Designing a minibinder for a Fibrobacter HPt domain

An asparagine on one of the target's helices sits at the heart of this site, met by both a helix and a loop of the starting binder. The target is an HPt domain-containing protein from an unclassified Fibrobacter, possibly just one domain of it, and the binder has 66 residues. All structures here are computed, and each effect on binding is judged from how a model rates the interface, not from measurement.

Target sequence: MTLQELYAKINGNYAEAQNRLMKESFIEKFALMYLKDDSFVSLQNAISAGSIPDCFRAAHTLKGVAANLAFTELQQAASELTEQLRPQTAPADAAMVEVLKVAHEKVVAALNEYNASK

Starting binder, the first running best: SINLADFSGYSPLFAVMAAEMVDDYLGDEASEEKKQRVVRVLLERQDADPNFVVDKDSIQEAADEV

Structure prediction before any mutation:
């Protein structure tokens, strides 16, 4: 599996990743580091703890990670949740969290497949 | 090399990405201290605005400020 095929599987923006991350070795390294990123687990923990501020911080970080890696679907899902949480007046919306979880799992599955194929 | 211990309050992914991209972009001519200051600016901007991205343009802007 190539990096271009990886980005196609997750409906990411490979051209943007190429322009932003400068070289293929960086794209590969930083995309694979997403497997170790704690932002989604932090969001789940914050939801369980009932902490709206911690939910916002986790969603905010996850949006930034997805934006920098050009993981477009993950970025959009994290962005919607970030904006829902920004006023700090309501807990994380369950439907938005589910959309984000699906996007996250899609990225993780594709990265694991890429890692197994190289 | 850039010391990541000063950036433990940020996402490890952002810290590594910023450090490695800054090191590559600025090259051997930039001092470790300059690279460290540039990385700090990038991480502070990213933390403030999730739409902010680390790329050649944002690295150059930060380098011009430090």
């Amino acid at each position: 599996m190539t990096l271009q095929e990886l980005y196609a599987k997750i409906n990411g923006n490979y051209a943007e990743a190429q322009n932003r991350l400068m070289k293929e070795s960086f794209i590969e390294k930083f995309a694979l580091m997403y497997l170790k990123d704690d932002s989604f687990v932090s969001l789940q923990n914050a939801i369980s703890a009932g902490s709206i501020p911690d939910c916002f911080r986790a969603a905010h970080t996850l949006k930034g990670v997805a934006a920098n890696l050009a993981f477009t679907e993950l970025q959009q899902a994290a962005s919607e949740l970030t904006e829902q949480l920004r006023p700090q007046t309501a807990p994380a919306d369950a439907a938005m969290v589910e959309v984000l979880k699906v996007a996250h799992e899609k990225v993780v599955a594709a990265l694991n497949e890429y890692n197994a194929s190289k | 090399s850039i010391n990541l211990a000063d950036f433990s309050g940020y996402s490890p992914l952002f810290a590594v990405m910023a450090a490695e991209m800054v090191d590559d972009y600025l090259g051997d001519e930039a001092s470790e201290e300059k690279k460290q200051r540039v990385v700090r600016v990038l991480l502070e901007r990213q933390d403030a605005d999730p739409n902010f991205v680390v790329d050649k343009d944002s690295i150059q802007e930060a380098a011009d400020e430090v």

1. What do A48Y, in the binder's second helix, and D55Y, in the following loop, do together? The mutant is far inferior by the score. Ala48 grazes the target's His60, whereas Tyr48 finds no lasting partner. Tyr55 stays against the target's Arg20 but lacks aspartate's complementary charge. This pair alone cannot apportion the blame.

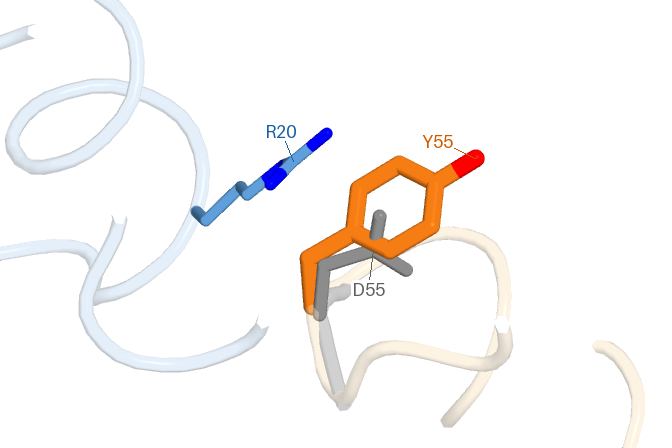
D55Y beside the target's Arg20, with the old side chain gray, the new one orange and target residues blue. Dashes in these pictures mark polar contacts in a single prediction; some don't hold up in repeat predictions, and the text doesn't count them.

2. How does F14W, in the binder's first helix, fare? It is disfavored by the calculation. Tryptophan meets the target's Gly64, Val65 and Asn68, as phenylalanine does. Binder Leu13 gains the target's Val65, but binder Phe52 loses its backbone hydrogen bond to Asn68, suggesting that the larger ring disturbs the neighboring loop.

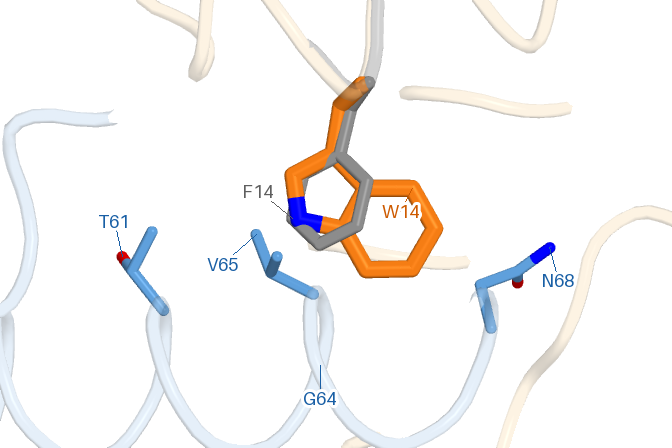
F14W with the target's Thr61, Gly64, Val65 and Asn68.

3. What happens with D55Y alone? The modelled interface deteriorates sharply, so this substitution could account for the first mutant's result. Contact with the target's Arg20 persists, but binder Phe52 loses its bond to the target's Asn68, and binder Lys56 leaves the target's Met22. A small acid probably suits the arginine and the loop's shape better than a bulky ring.

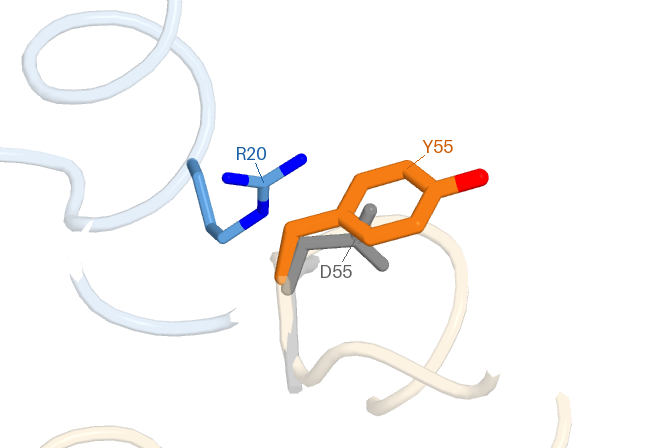
D55Y with the target's Arg20.

4. What if F14W is paired with P50I in the binder's loop? The combination is predicted to be severely damaging. Ile50 adds the target's Gly64 to proline's partners, His60 and Lys63. Trp14 loses the target's Val65, which binder Leu13 picks up. The drop exceeds that of F14W alone, hinting that losing proline's constraint adds a cost.

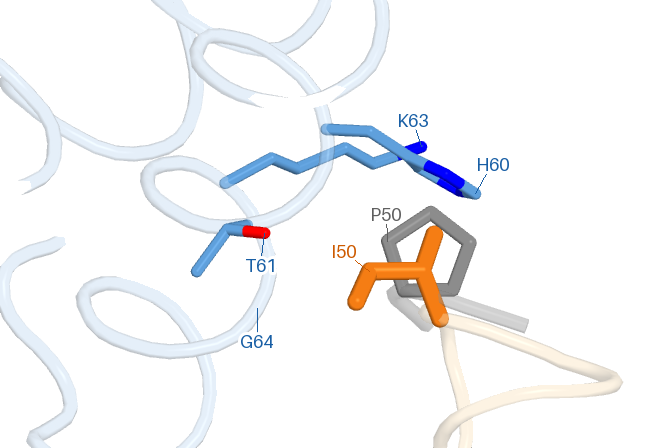
P50I with the target's His60, Thr61, Lys63 and Gly64.

5. What does K56P do at the start of the binder's third helix? It is predicted to improve binding and becomes the running best. Both side chains rest against the target's Met22, so the contacts do not explain the gain. Proline may steady the helix's first turn, or it may help to remove a positive charge near the target's Arg20.

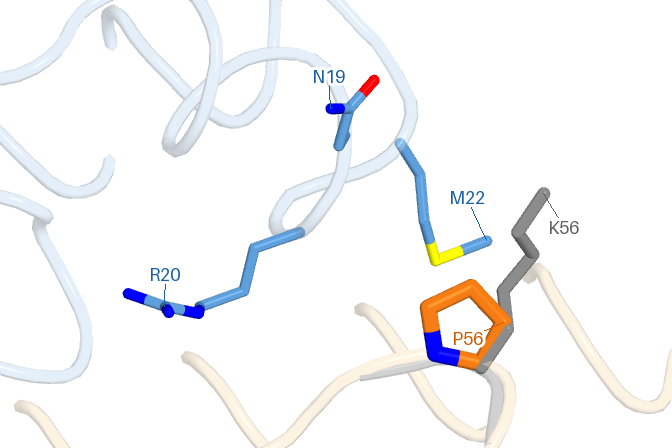
K56P with the target's Asn19, Arg20 and Met22.

6. How does F14M compare with the running best? It is superior by the score and is carried forward. Methionine keeps the target's Val65 and Asn68 while giving up Gly64. Meanwhile, binder Leu13 reaches the target's Tyr34, and binder Met17 its Leu69. A slim, flexible chain seems to let the helix settle in a way that phenylalanine and tryptophan do not.

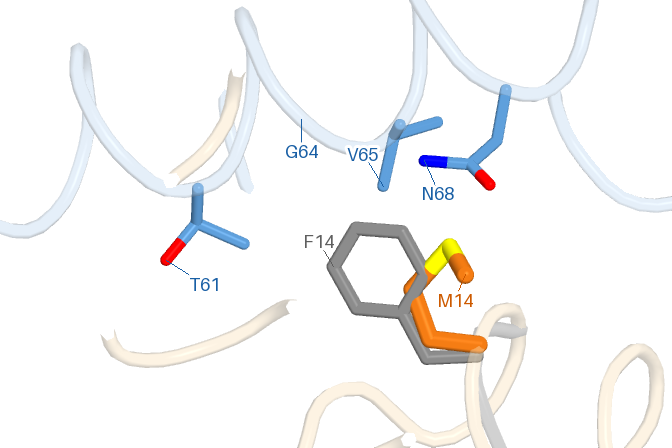
F14M with the target's Thr61, Gly64, Val65 and Asn68.

7. What comes of two loop substitutions, S11N and N51D? The modelled interface improves, and both join the running best. Ser11 only brushes the target's Asp37, Thr61 and Val65, whereas the longer Asn11 hydrogen-bonds to Asp37 and lies against Thr61. Asp51 turns a hydrogen bond with the target's Lys63 into a salt bridge. Either or both could be responsible.

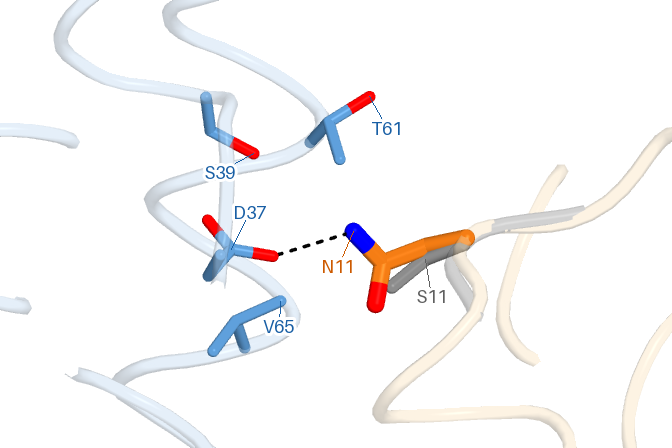
S11N with the target's Asp37, Ser39, Thr61 and Val65.

8. What is the effect of P56E? It is predicted to be tolerated, without gain, so proline stays. Glutamate still touches the target's Met22, and binder Met17 adds the target's Leu21. Since glutamate matches proline, the earlier gain may owe more to removing lysine than to proline's rigidity.

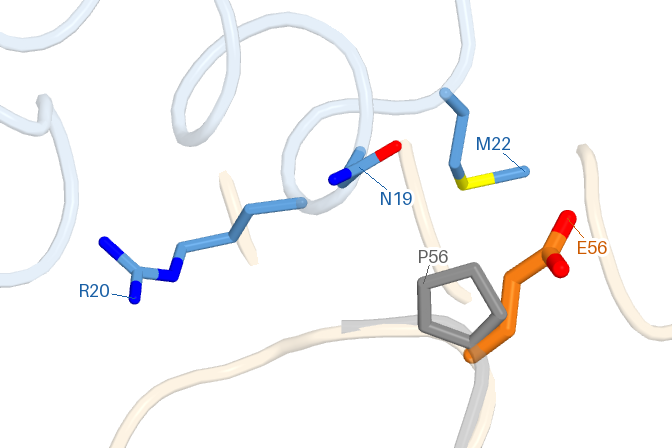
P56E with the target's Asn19, Arg20 and Met22.

9. What follows from shortening two residues of the first helix with M17A and E20D? The mutant is about level by the score and is not kept. Ala17 retains the target's Phe30 but loses Asn68 and Leu69. Asp20 preserves the salt bridge to the target's Lys29 and still meets Phe26 and Phe30. With those features intact, the extra length appears dispensable.

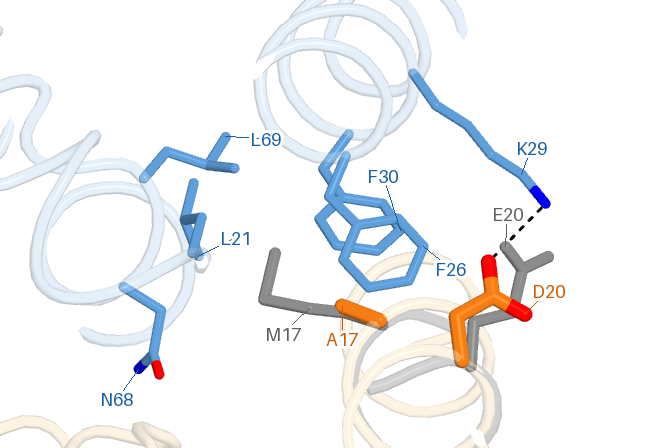
E20D and M17A with the target's Leu21, Phe26, Lys29, Phe30, Asn68 and Leu69.

10. And what about M17E? It is predicted to impair binding greatly. Glutamate keeps the target's Phe30, loses Leu69 and hydrogen-bonds to Asn68. Binder Gln46 also bonds to Asn68, while binder Met14, Phe52 and Val53 lose their hold on it. Alanine also lacks the Leu69 contact, so the likelier trouble is a charge buried in a greasy patch, upsetting the arrangement around Asn68.

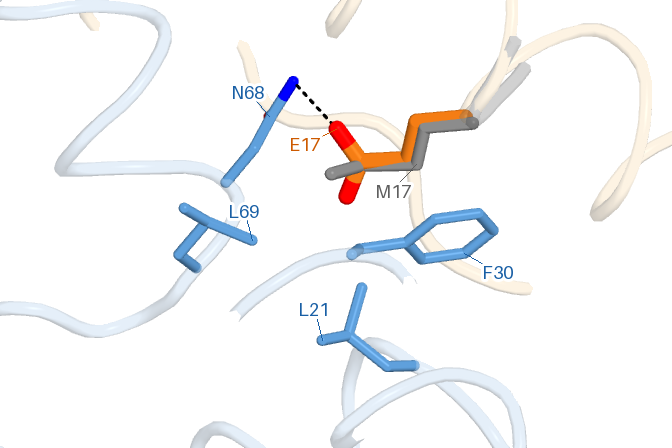
M17E with the target's Leu21, Phe30, Asn68 and Leu69.

11. How does the first helix respond to Y25F? The calculation registers little change, and the running best stands. Either ring lies against the target's Met22, so the tyrosine hydroxyl seems to contribute little.

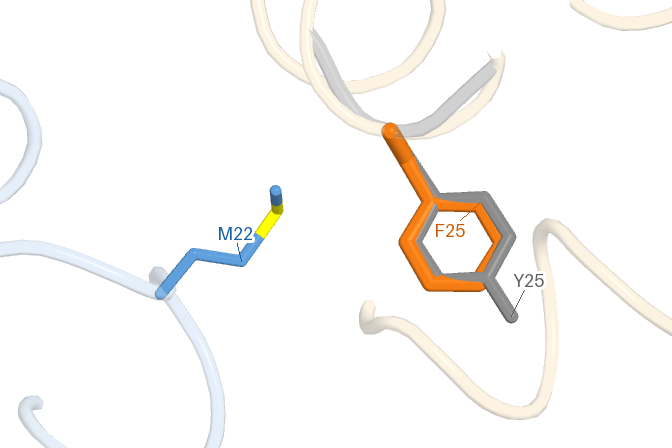
Y25F with the target's Met22.

12. What does V53L do in the binder's loop? It is predicted to be neutral and is left behind. Leucine keeps valine's contacts with the target's Arg20 and Asn68 and extends to Ala67, but the added nonpolar surface brings no evident benefit.

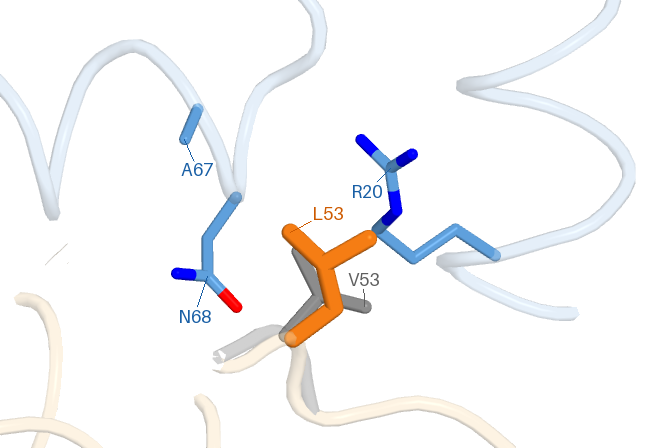
V53L with the target's Arg20, Ala67 and Asn68.

13. How does an aromatic ring, V53Y, fare there? The modelled interface is about as good as before, and valine remains. Tyrosine holds the target's Arg20 and trades Asn68 for Ala67. The position appears to have room to spare.

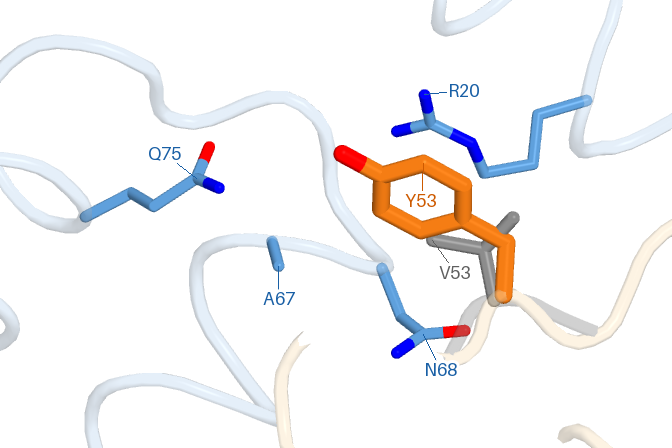
V53Y with the target's Arg20, Ala67, Asn68 and Gln75.

14. What is the result of A62V in the binder's third helix? The mutant is neither favored nor disfavored, and it is not adopted. Neither side chain makes a persistent contact with the target, consistent with a position outside the interface.

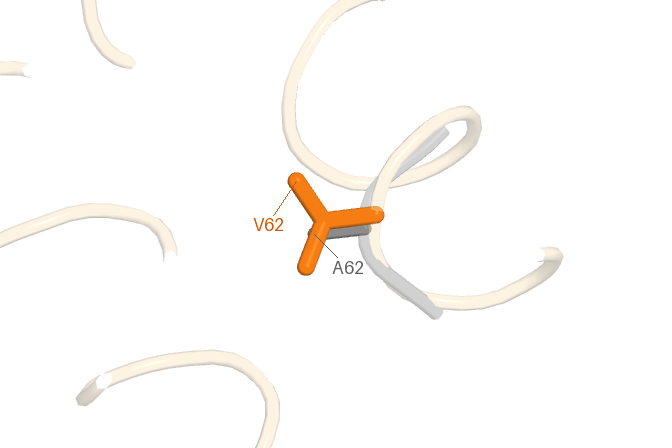
A62V, with no target residue close enough to be drawn.

15. What happens when V53A trims the loop side chain? It is predicted to be tolerated, leaving the running best unchanged. Alanine only skims the target's Arg20 and Asn68. With alanine, leucine and tyrosine all near valine, this side chain probably carries little of the interface.

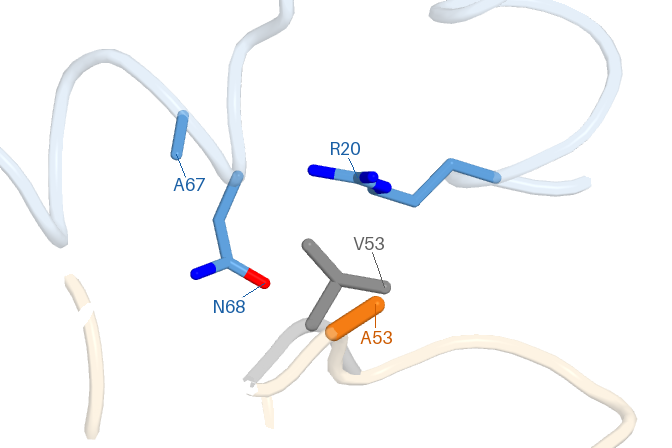
V53A with the target's Arg20, Ala67 and Asn68.

16. How do V16S in the first helix and V54K in the loop act together? The pair is inferior by the score. Serine still touches the target's Met33, with less nonpolar surface. Lys54 keeps its backbone hydrogen bond to the target's Asn68 and adds another, but binder Phe52 loses its own. Weaker packing or a disturbed loop could be responsible, and neither substitution is tried alone.

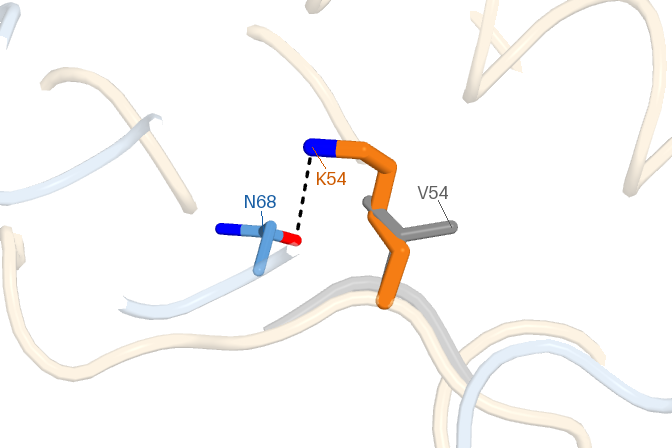
V54K with the target's Asn68.

17. What does D24S do in the first helix? Predicted binding holds roughly steady, and aspartate is retained. Serine keeps the target's Phe26 but gives up Met22 and the salt bridge to Lys23. That ion pair may be worth little because water competes for both charges.

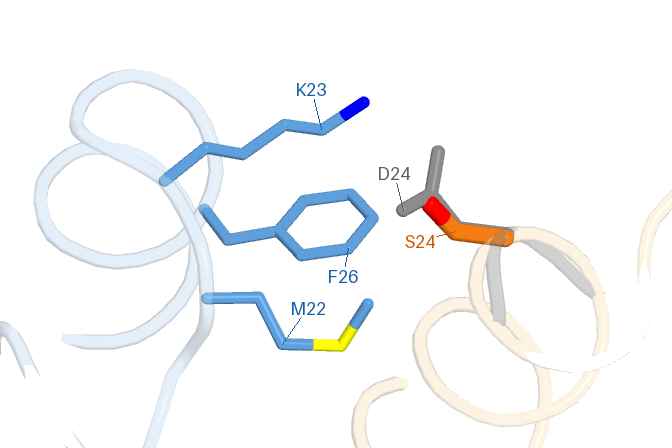
D24S with the target's Met22, Lys23 and Phe26.

18. How does the polar substitution L13Q perform in the same helix? It makes no clear difference to the calculation and is not carried forward. Leucine rests against the target's Met33 and Tyr34. Glutamine keeps Met33, adds Val65 and hydrogen-bonds to the backbone of Phe30 and Tyr34, plausibly offsetting its lower hydrophobicity.

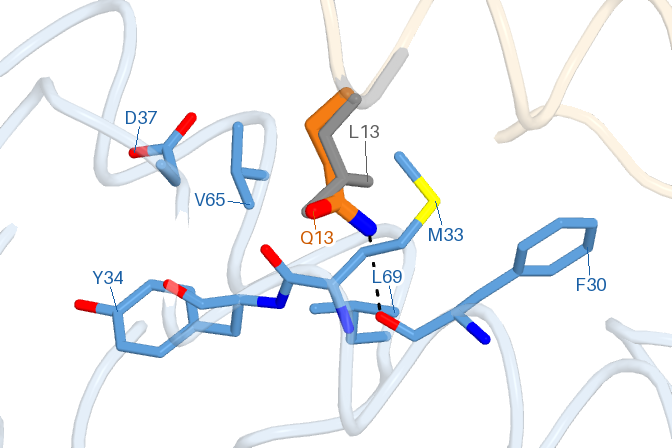
L13Q with the target's Phe30, Met33, Tyr34, Asp37, Val65 and Leu69.

19. What does P50I do by itself? It is predicted to be damaging. Proline nestles against the target's His60 and Lys63, while isoleucine only grazes His60. Despite new contacts from binder Gln46 and Val53, binder Met17 loses the target's Leu69 and binder Phe52 loses its bond to Asn68. Isoleucine touches more of the target in the fourth mutant, which also fares poorly, so proline's role is probably to shape the loop.

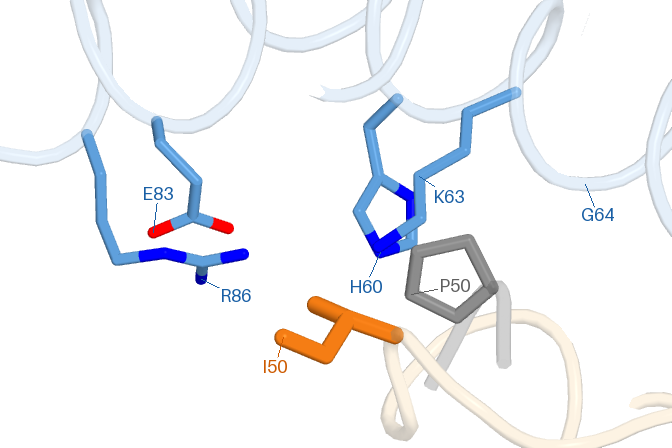
P50I with the target's His60, Lys63, Gly64, Glu83 and Arg86.

The best design overall is the seventh mutant, carrying S11N, F14M, N51D and K56P. It is far superior to the start by the score, and its interface is predicted with confidence.

Final binder: SINLADFSGYNPLMAVMAAEMVDDYLGDEASEEKKQRVVRVLLERQDADPDFVVDPDSIQEAADEV

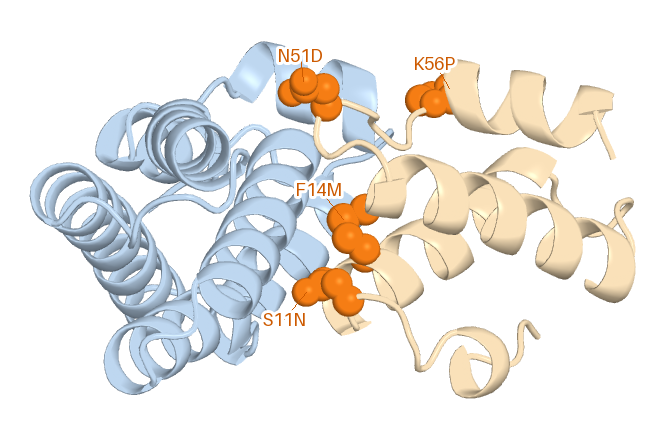
The final complex, with the target pale blue, the binder pale orange and the side chains that differ from the start as orange spheres.

The predictions favor a binder that presents a largely nonpolar helix face to the target and holds a loop against its Asn68. On the helix, flexible methionine at binder position 14 is preferred to aromatic rings, and position 17 favors an uncharged, nonpolar side chain beside the target's Phe30. Binder Met21, covering the target's Leu21, Met22, Phe26 and Phe30, is never varied, and an acid at position 20 pairs with the target's Lys29.

In the loop, the backbone of binder residues 52 and 54 bonds to the target's Asn68. Every mutant that loses the Phe52 bond is disfavored, although keeping it is no guarantee. The calculations favor proline at binder position 50, aspartate at 55 beside the target's Arg20, and proline or glutamate over lysine at 56. Binder Asn11 and Asp51, facing the target's Asp37 and Lys63, are favored as a pair. Binder positions 13, 24, 25, 53 and 62 accept the substitutions tried.

The choices predicted to be damaging, and so to be avoided, are tryptophan at binder position 14, glutamate at 17, isoleucine at 50, tyrosine at 55, and the combination of Ser16 with Lys54.